Student: The target is a globin domain-containing protein from Anaerolineae, possibly just one domain of it. Its sequence is MKLTQIQIRLVQRSFGRAATKKRLVASLFYDRLMELDSTLRPMFKADMEEQGRKFLRMLALIVSHLDQPAELQRLIQTNHERHLRQGVKARREDYQTVCSAFIWALEHAFGKGFTPAMREAWQATFDFIADIATDPYATAC

The binder is a nanobody, numbered sequentially along its chain, and starts as QVQLQESGGGLVQPGGSLRLSCAASGTTFDSPFPGWYRQAPGKERELVASIIGDDDLIYAESVEGRFTISRDNVKNTLYLQMNSLKPEDTAMYYCRDRDYNSWGQGTQVTVSS

Predicted complex (target, then binder):
């Protein structure tokens, strides 16, 4: 899967806007994530803001390297392996649930300011992350 | 098109310190997601430090504890304080504003014994 330069720019710019509303985006994200699959993050409600900020920090690292493909791949694989050592086994479906929750959070934080092109760019970004992290097409190469 | 001007690089000995500055021309540098990057010969640019919004700081593992990013919104300037410099920190350093997706000319940092 390949991100276009237009998609990279849309993601990087819209993430900058999300950073100005990071507390709202984080709150919306984790509320939605718990609604979609409460088993992913059975955390106390009081910790949701900090968990959302940790997610946004990790996402900021990824977004910063979207136009630096070797560093991006290394970052994604390193983070996935670290989670495995901590006992967190993320399946591809888990990345899709996270993607759905985050896109939903952006739509609700920005309303009409969140365009179909931005939605597609974020979906492609999460698909790319999931492909790198989980290798969903295990074939002989 | 916003132009970014980096300054403060130079030649230092291992263990030395430098403070890099980045100013935006023609507009306010109020990006919610500014960062410092570096590029050593033969490598891609890597993020060195960034600020998310106004209070979350991110550092590359290789510089954590040694480098400090800060921003002065009154002076419209982004800073990188670099302490305990090592030869592997030798690179061209760039600031970047994600909203404009542009790079400046950079400022060279050379750490040699």
């Amino acid at each position: 899967m390949k991100l276009t330069q237009i998609q990279i720019r849309l993601v990087q710019r819209s993430f900058g806007r999300a950073a100005t509303k990071k507390r709202l985006v984080a709150s919306l994200f984790y509320d939605r994530l718990m609604e979609l699959d409460s088993t992913l993050r059975p955390m106390f409600k009081a910790d949701m803001e900090e968990q959302g900020r940790k997610f946004l920090r990790m996402l900021a690292l990824i977004v910063s390297h979207l136009d630096q493909p070797a560093e991006l791949q290394r970052l994604i694989q390193t983070n996935h392996e670290r989670h495995l050592r901590q006992g967190v086994k993320a399946r591809r479906e888990d990345y899709q649930t996270v993607c759905s929750a985050f896109i939903w959070a952006l739509e609700h934080a920005f309303g009409k300011g969140f365009t179909p092109a931005m939605r597609e760019a974020w979906q492609a970004t999460f698909d790319f992350i999931a492909d790198i992290a989980t290798d969903p097409y295990a074939t002989a190469c | 098109q916003v132009q970014l001007q980096e300054s403060g690089g130079g030649l230092v000995q291992p263990g030395g310190s430098l403070r890099l500055s980045c100013a935006a021309s023609g507009t306010t540098f109020d990006s919610p997601f500014p960062g410092w990057y570096r590029q050593a010969p033969g490598k891609e640019r890597e993020l060195v430090a960034s600020i998310i919004g106004d209070d979350d700081l991110i550092y590359a593992e290789s510089v954590e504890g040694r480098f400090t990013i800060s921003r002065d919104n009154v002076k419209n300037t982004l800073y990188l304080q670099m302490n305990s410099l090592k030869p592997e920190d030798t690179a061209m350093y760039y600031c970047r504003d994600r909203d404009y997706n542009s790079w400046g000319q950079g400022t060279q940092v050379t750490v040699s014994s």

Where does it sit?

Tutor: On a mostly helical surface, where the target's F15, A19, A60 and L61 offer nonpolar contact and its R13, K22 and R57 carry positive charge. The nanobody's three CDR loops meet this area, while its framework lies along target residues S64 to E71. Every structure and change in binding here is predicted, not measured.

Student: Would F33M with D55Y make it bind any differently?

Tutor: Yes, far more weakly, by prediction. In CDR1, F33 rests against the target's F15 and A60; in CDR2, D55 forms a salt bridge with its K22. The pair gives up an aromatic ring and a charge, and no reliable pose emerges. Either swap could be responsible.

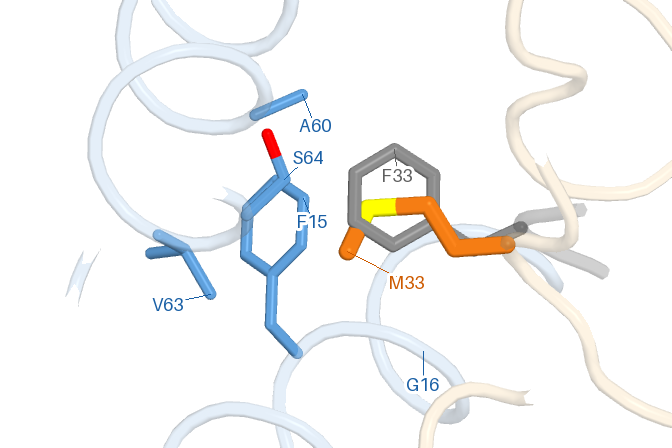
F33M near target F15, A60 and S64, with the old side chain gray, the new one orange and target residues blue. Dashes in these pictures mark polar contacts in a single prediction; only those that persist from model to model count as bonds in the text.

Student: Suppose we swap in P32L. Is that an upgrade?

Tutor: No, a large predicted downgrade. P32 in CDR1 lies against the target's G16 and T20, and the leucine version cannot be placed confidently. Proline's compact, rigid ring may suit such a close approach to a helix.

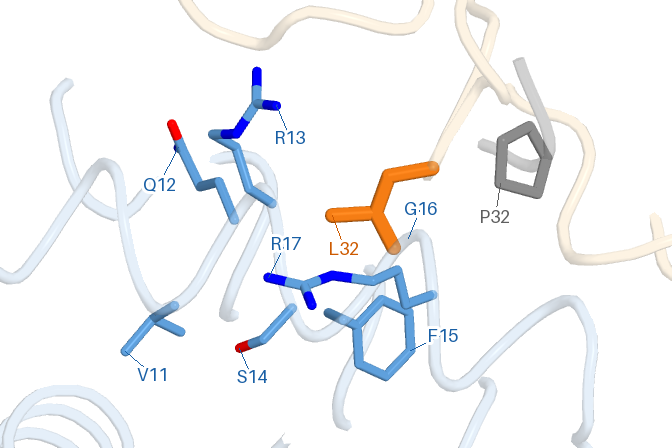
P32L laid onto the earlier design's pose, near target F15, G16 and R17.

Student: With D54Y, would binding suffer?

Tutor: No, predicted binding improves, and this becomes the working design. D54 in CDR2 only grazes the target's K22, and tyrosine only grazes T20. Elsewhere, the binder's R45 gains contact with target Q68, and its Y100 with Q12. The benefit may be indirect, since the ring itself touches so little.

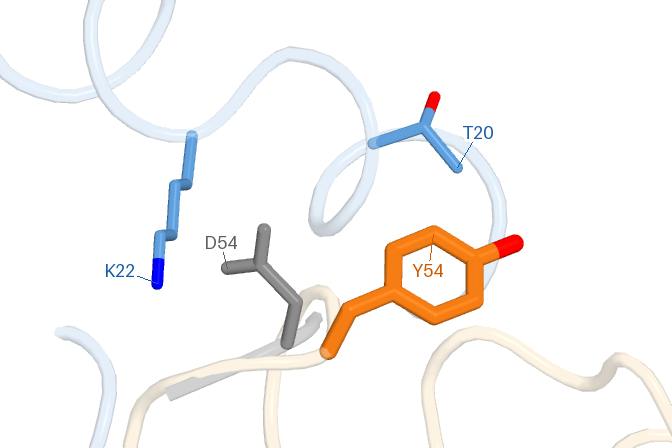
D54Y beside target T20 and K22.

Student: How does F29S with N101D look?

Tutor: Promising: predicted binding improves, so both join the working design. Position 29 in CDR1 has no lasting target contact either way. In CDR3, N101 hydrogen-bonds to the target's R9, whereas aspartate forms salt bridges with R9 and R13, although the binder's D56 loses one with R53. Charge matching is a plausible explanation, but neither swap is tested alone.

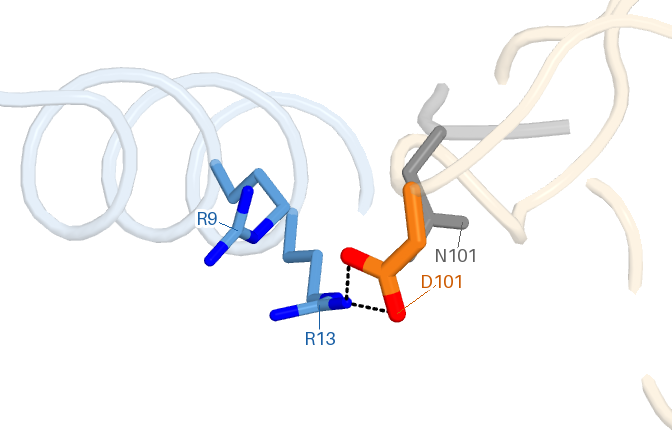
N101D beside target R9 and R13.

Student: What does Y100R do to binding?

Tutor: Decline, and the predicted drop is steep. Y100 in CDR3 leans on the target's Q12 and R13, while arginine finds no stable contact, perhaps repelled by the nearby arginines. CDR1 also shifts: P32 leaves target T20, and F33 trades A60 for V63 and S64.

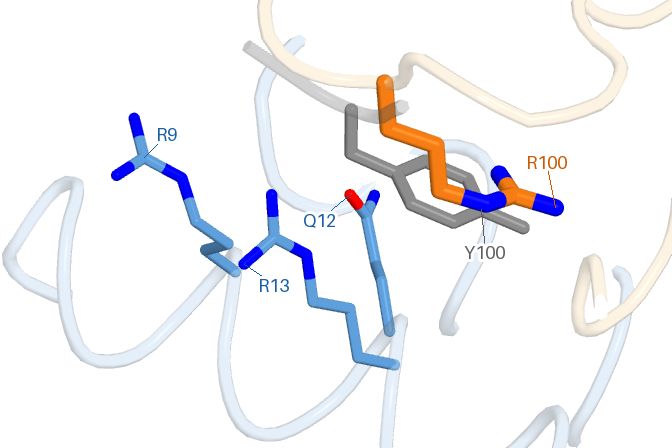
Y100R near target R9, Q12 and R13.

Student: Say we introduce F33N and Y54G. Gain, loss or no real change?

Tutor: A heavy predicted loss. Asparagine merely brushes the target's F15, G16 and A19, where F33 sat against F15 and A60. Glycine gives up the T20 contact that Y54 has by now, and the binder's I52 leaves target R57. Removing both rings probably costs nonpolar contact, though their shares cannot be separated.

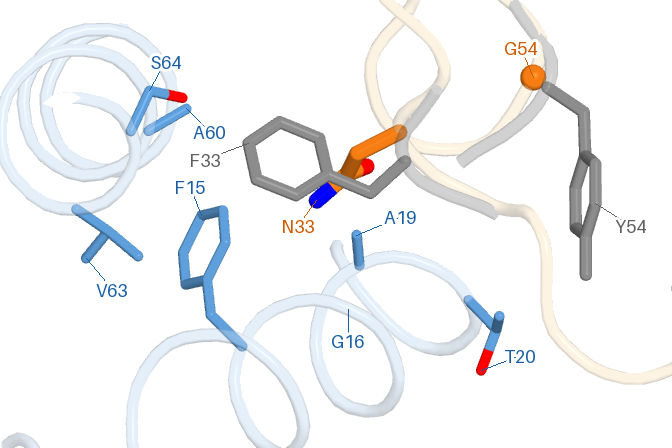
F33N and Y54G near target F15, G16, A19, T20 and A60.

Student: Would I52A bind any differently from the working design?

Tutor: Yes, it is expected to bind much more weakly. I52 in CDR2 touches the target's R57 and A60, and its backbone hydrogen-bonds to K22. Alanine yields no dependable pose, presumably because a methyl group fills too little space.

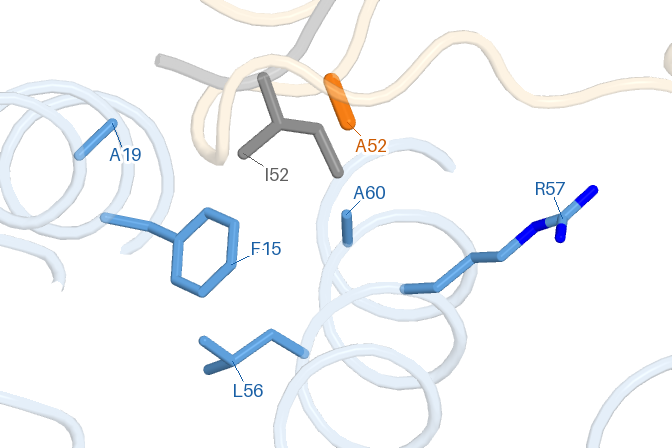
I52A near target A19, R57 and A60.

Student: Suppose we try P32Y. An upgrade?

Tutor: No, a severe downgrade in the model. As with leucine, the pose becomes uncertain. Both replacements are bulkier and free the backbone, so either crowding at the target's G16 and T20 or a changed loop shape could explain it.

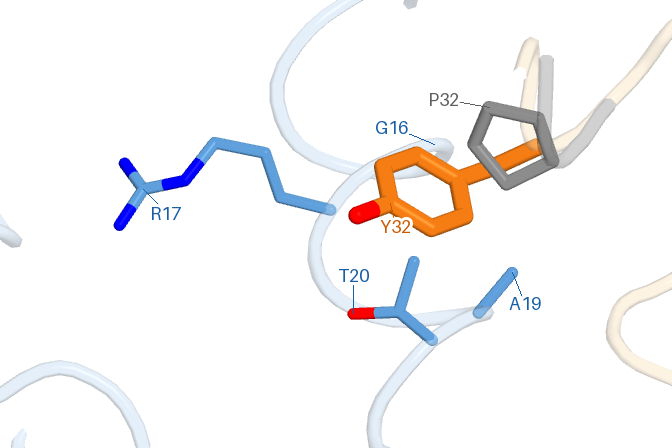
P32Y laid onto the earlier design's pose, near target G16, A19 and T20.

Student: If I52F is made, does binding suffer?

Tutor: No, computed binding improves, and the swap enters the working design. Phenylalanine keeps the backbone hydrogen bond to the target's K22 and exchanges isoleucine's R57 and A60 contacts for F15, A19, K22 and L56. The binder's P32 also reaches A19. A broad ring seems to fill this largely nonpolar patch better.

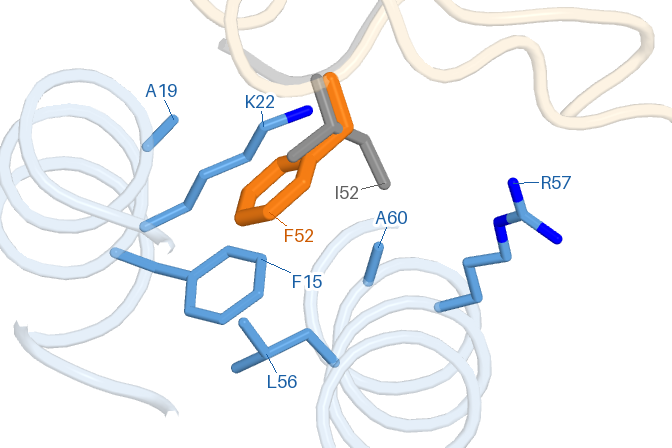
I52F among target F15, A19, K22, L56, R57 and A60.

Student: How does Y100R look on this background?

Tutor: Poor; predicted binding again deteriorates sharply. Tyrosine's contact with the target's Q12 disappears and arginine makes none that lasts, so phenylalanine at 52 does not rescue this swap.

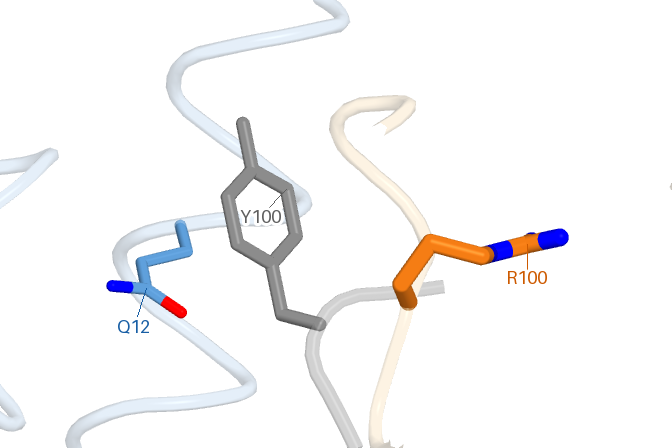
Y100R near target Q12.

Student: A verdict on P34I with R98K?

Tutor: Decline, a large one by prediction. P34 in CDR1 has no persistent target contact, and R98 in CDR3 only skims the target's R13. With both replaced, no trustworthy pose remains. Those sparse contacts do not explain why.

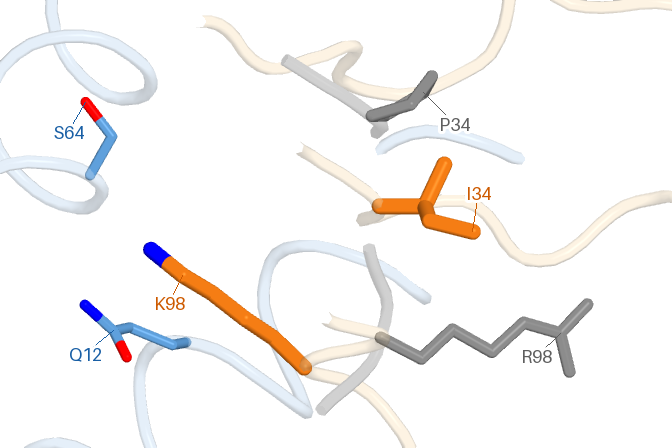
R98K and P34I, with target Q12 and S64.

Student: Say we put in G53F. Gain, loss or no real change?

Tutor: A major predicted loss. G53 in CDR2 lightly touches the target's A19 and K22, and phenylalanine leaves the pose unresolved. There may be no room for a side chain, or the loop may need glycine's flexibility.

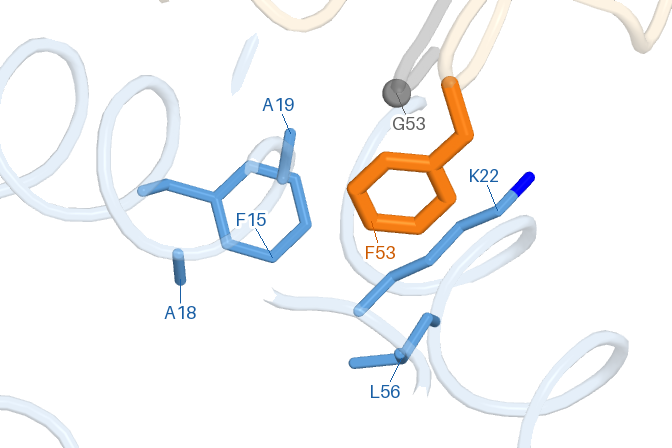
G53F near target F15, A19, K22 and L56.

Student: Would P34I alone change binding?

Tutor: Yes, it is modelled as far weaker, so the earlier pair's decline need not involve R98K. Neither residue at 34 holds a target contact, yet the binder's Y100 loses Q12. Proline may support the shape of the binding loops.

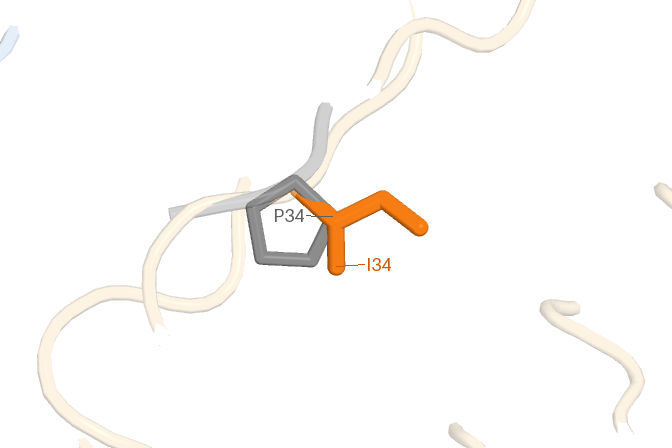
P34I, with no target residue close enough to be drawn.

Student: Suppose D56E goes in. Is that an upgrade?

Tutor: No, a big predicted downgrade. D56 in CDR2 forms salt bridges with the target's K22 and R57. Glutamate keeps K22 but switches from R57 to R53, and the binder's P32 loses A19. The charge is unchanged, so the extra length probably matters.

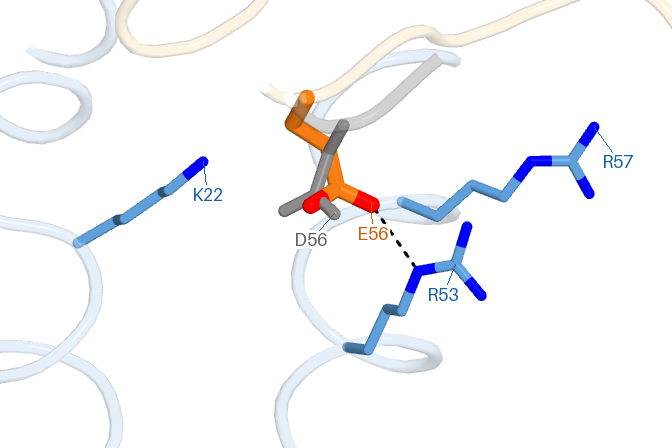
D56E near target K22, R53 and R57.

Student: With F52P, would binding suffer?

Tutor: Yes, badly, according to the prediction. There is no convincing pose once the ring against the target's F15, A19 and L56 is gone. Like alanine, proline is probably too small, and it may also distort the backbone that hydrogen-bonds to K22.

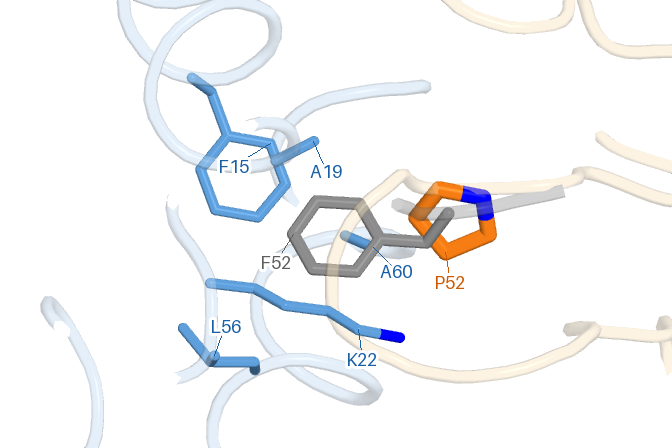
F52P laid onto the earlier design's pose, near target F15, A19, K22 and L56.

Student: How does D99T look?

Tutor: Poor; computed binding falls a long way. D99 in CDR3 now forms a salt bridge with the target's R13. Neutral threonine cannot do that, and its pose is uncertain.

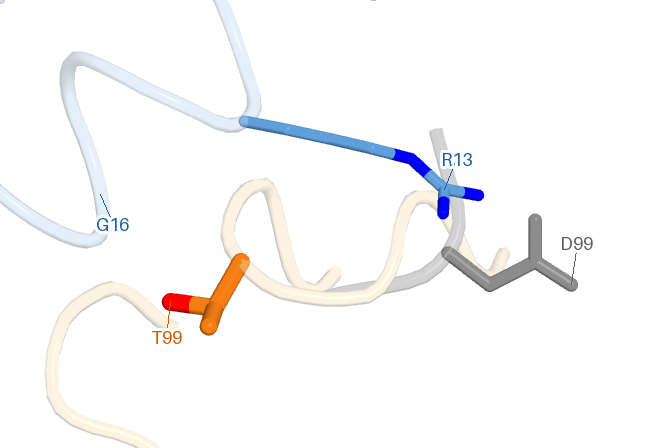
D99T laid onto the earlier design's pose, near target R13 and G16.

Student: And G53D?

Tutor: Decline, by prediction, though milder than with phenylalanine. Aspartate presses against the target's K22, which glycine hardly touches, and the binder's F52 gains A60. But D55 loses its bridge to K22, and Y54 leaves T20. Adding a side chain here seems to unsettle the neighbors.

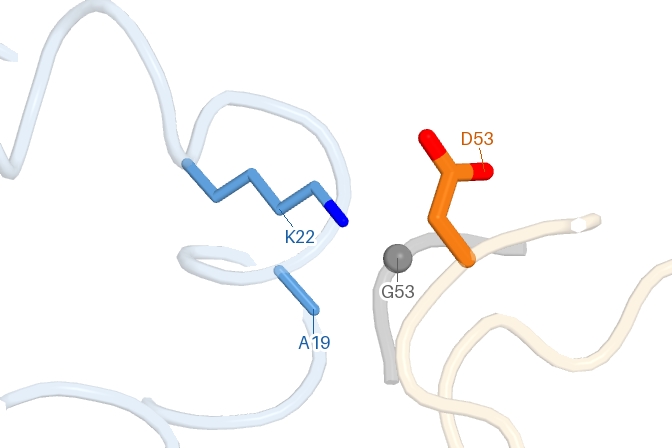
G53D beside target A19 and K22.

Student: Say we make D99N. Gain, loss or no real change?

Tutor: A predicted loss, smaller than threonine's. Asparagine keeps no steady hold on the target's R13. The binder's D101 also loses its R13 bridge and Y54 its T20 contact, although D55 gains a bridge to target R23. Since asparagine resembles aspartate in shape, both swaps at 99 point to the charge as important.

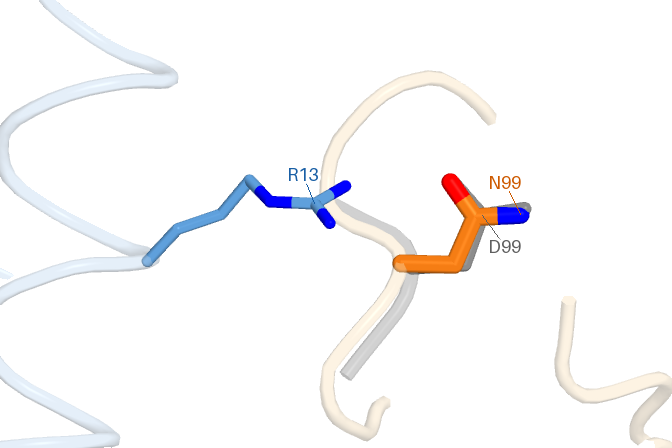
D99N beside target R13.

Student: Which design comes out best overall?

Tutor: The one carrying F29S, I52F, D54Y and N101D. It is predicted to bind far better than the start, with moderate confidence in the modelled interface. Its sequence is QVQLQESGGGLVQPGGSLRLSCAASGTTSDSPFPGWYRQAPGKERELVASIFGYDDLIYAESVEGRFTISRDNVKNTLYLQMNSLKPEDTAMYYCRDRDYDSWGQGTQVTVSS

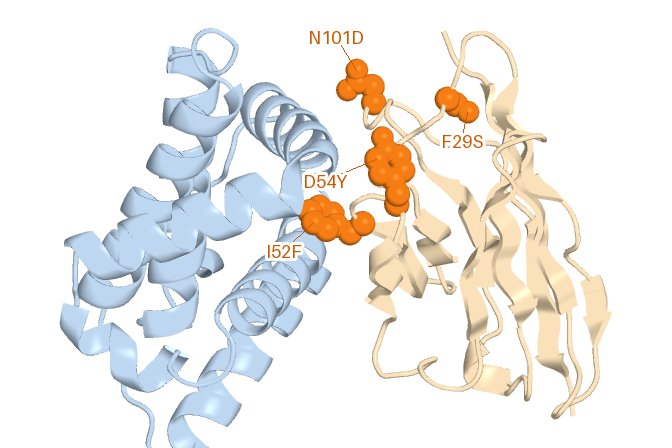
The whole final complex, with the target pale blue, the binder pale orange and side chains that differ from the start as orange spheres.

Student: So what does this target want from a binder?

Tutor: The predictions favor aromatic rings on its nonpolar patch and acids facing its positive charges. Binder position 52 does best with phenylalanine, against target F15, A19 and L56. F33 covers F15 and A60, though it is only ever changed alongside another residue. Tyrosines suit 54, by target T20, and 100, by Q12.

Aspartate is favored at binder position 56, facing K22 and R57, and at 99, facing R13. D55 and D101 add bridges to K22 and to R9 and R13, but their separate contributions are untested. So are those of the binder's R96, paired with target D67, and the framework contacts along S64 to E71.

The predictions also favor keeping the binder's P32, P34 and G53, probably for loop shape and close fit. They argue against small residues at 52, a longer acid at 56, a neutral residue at 99 and arginine at 100.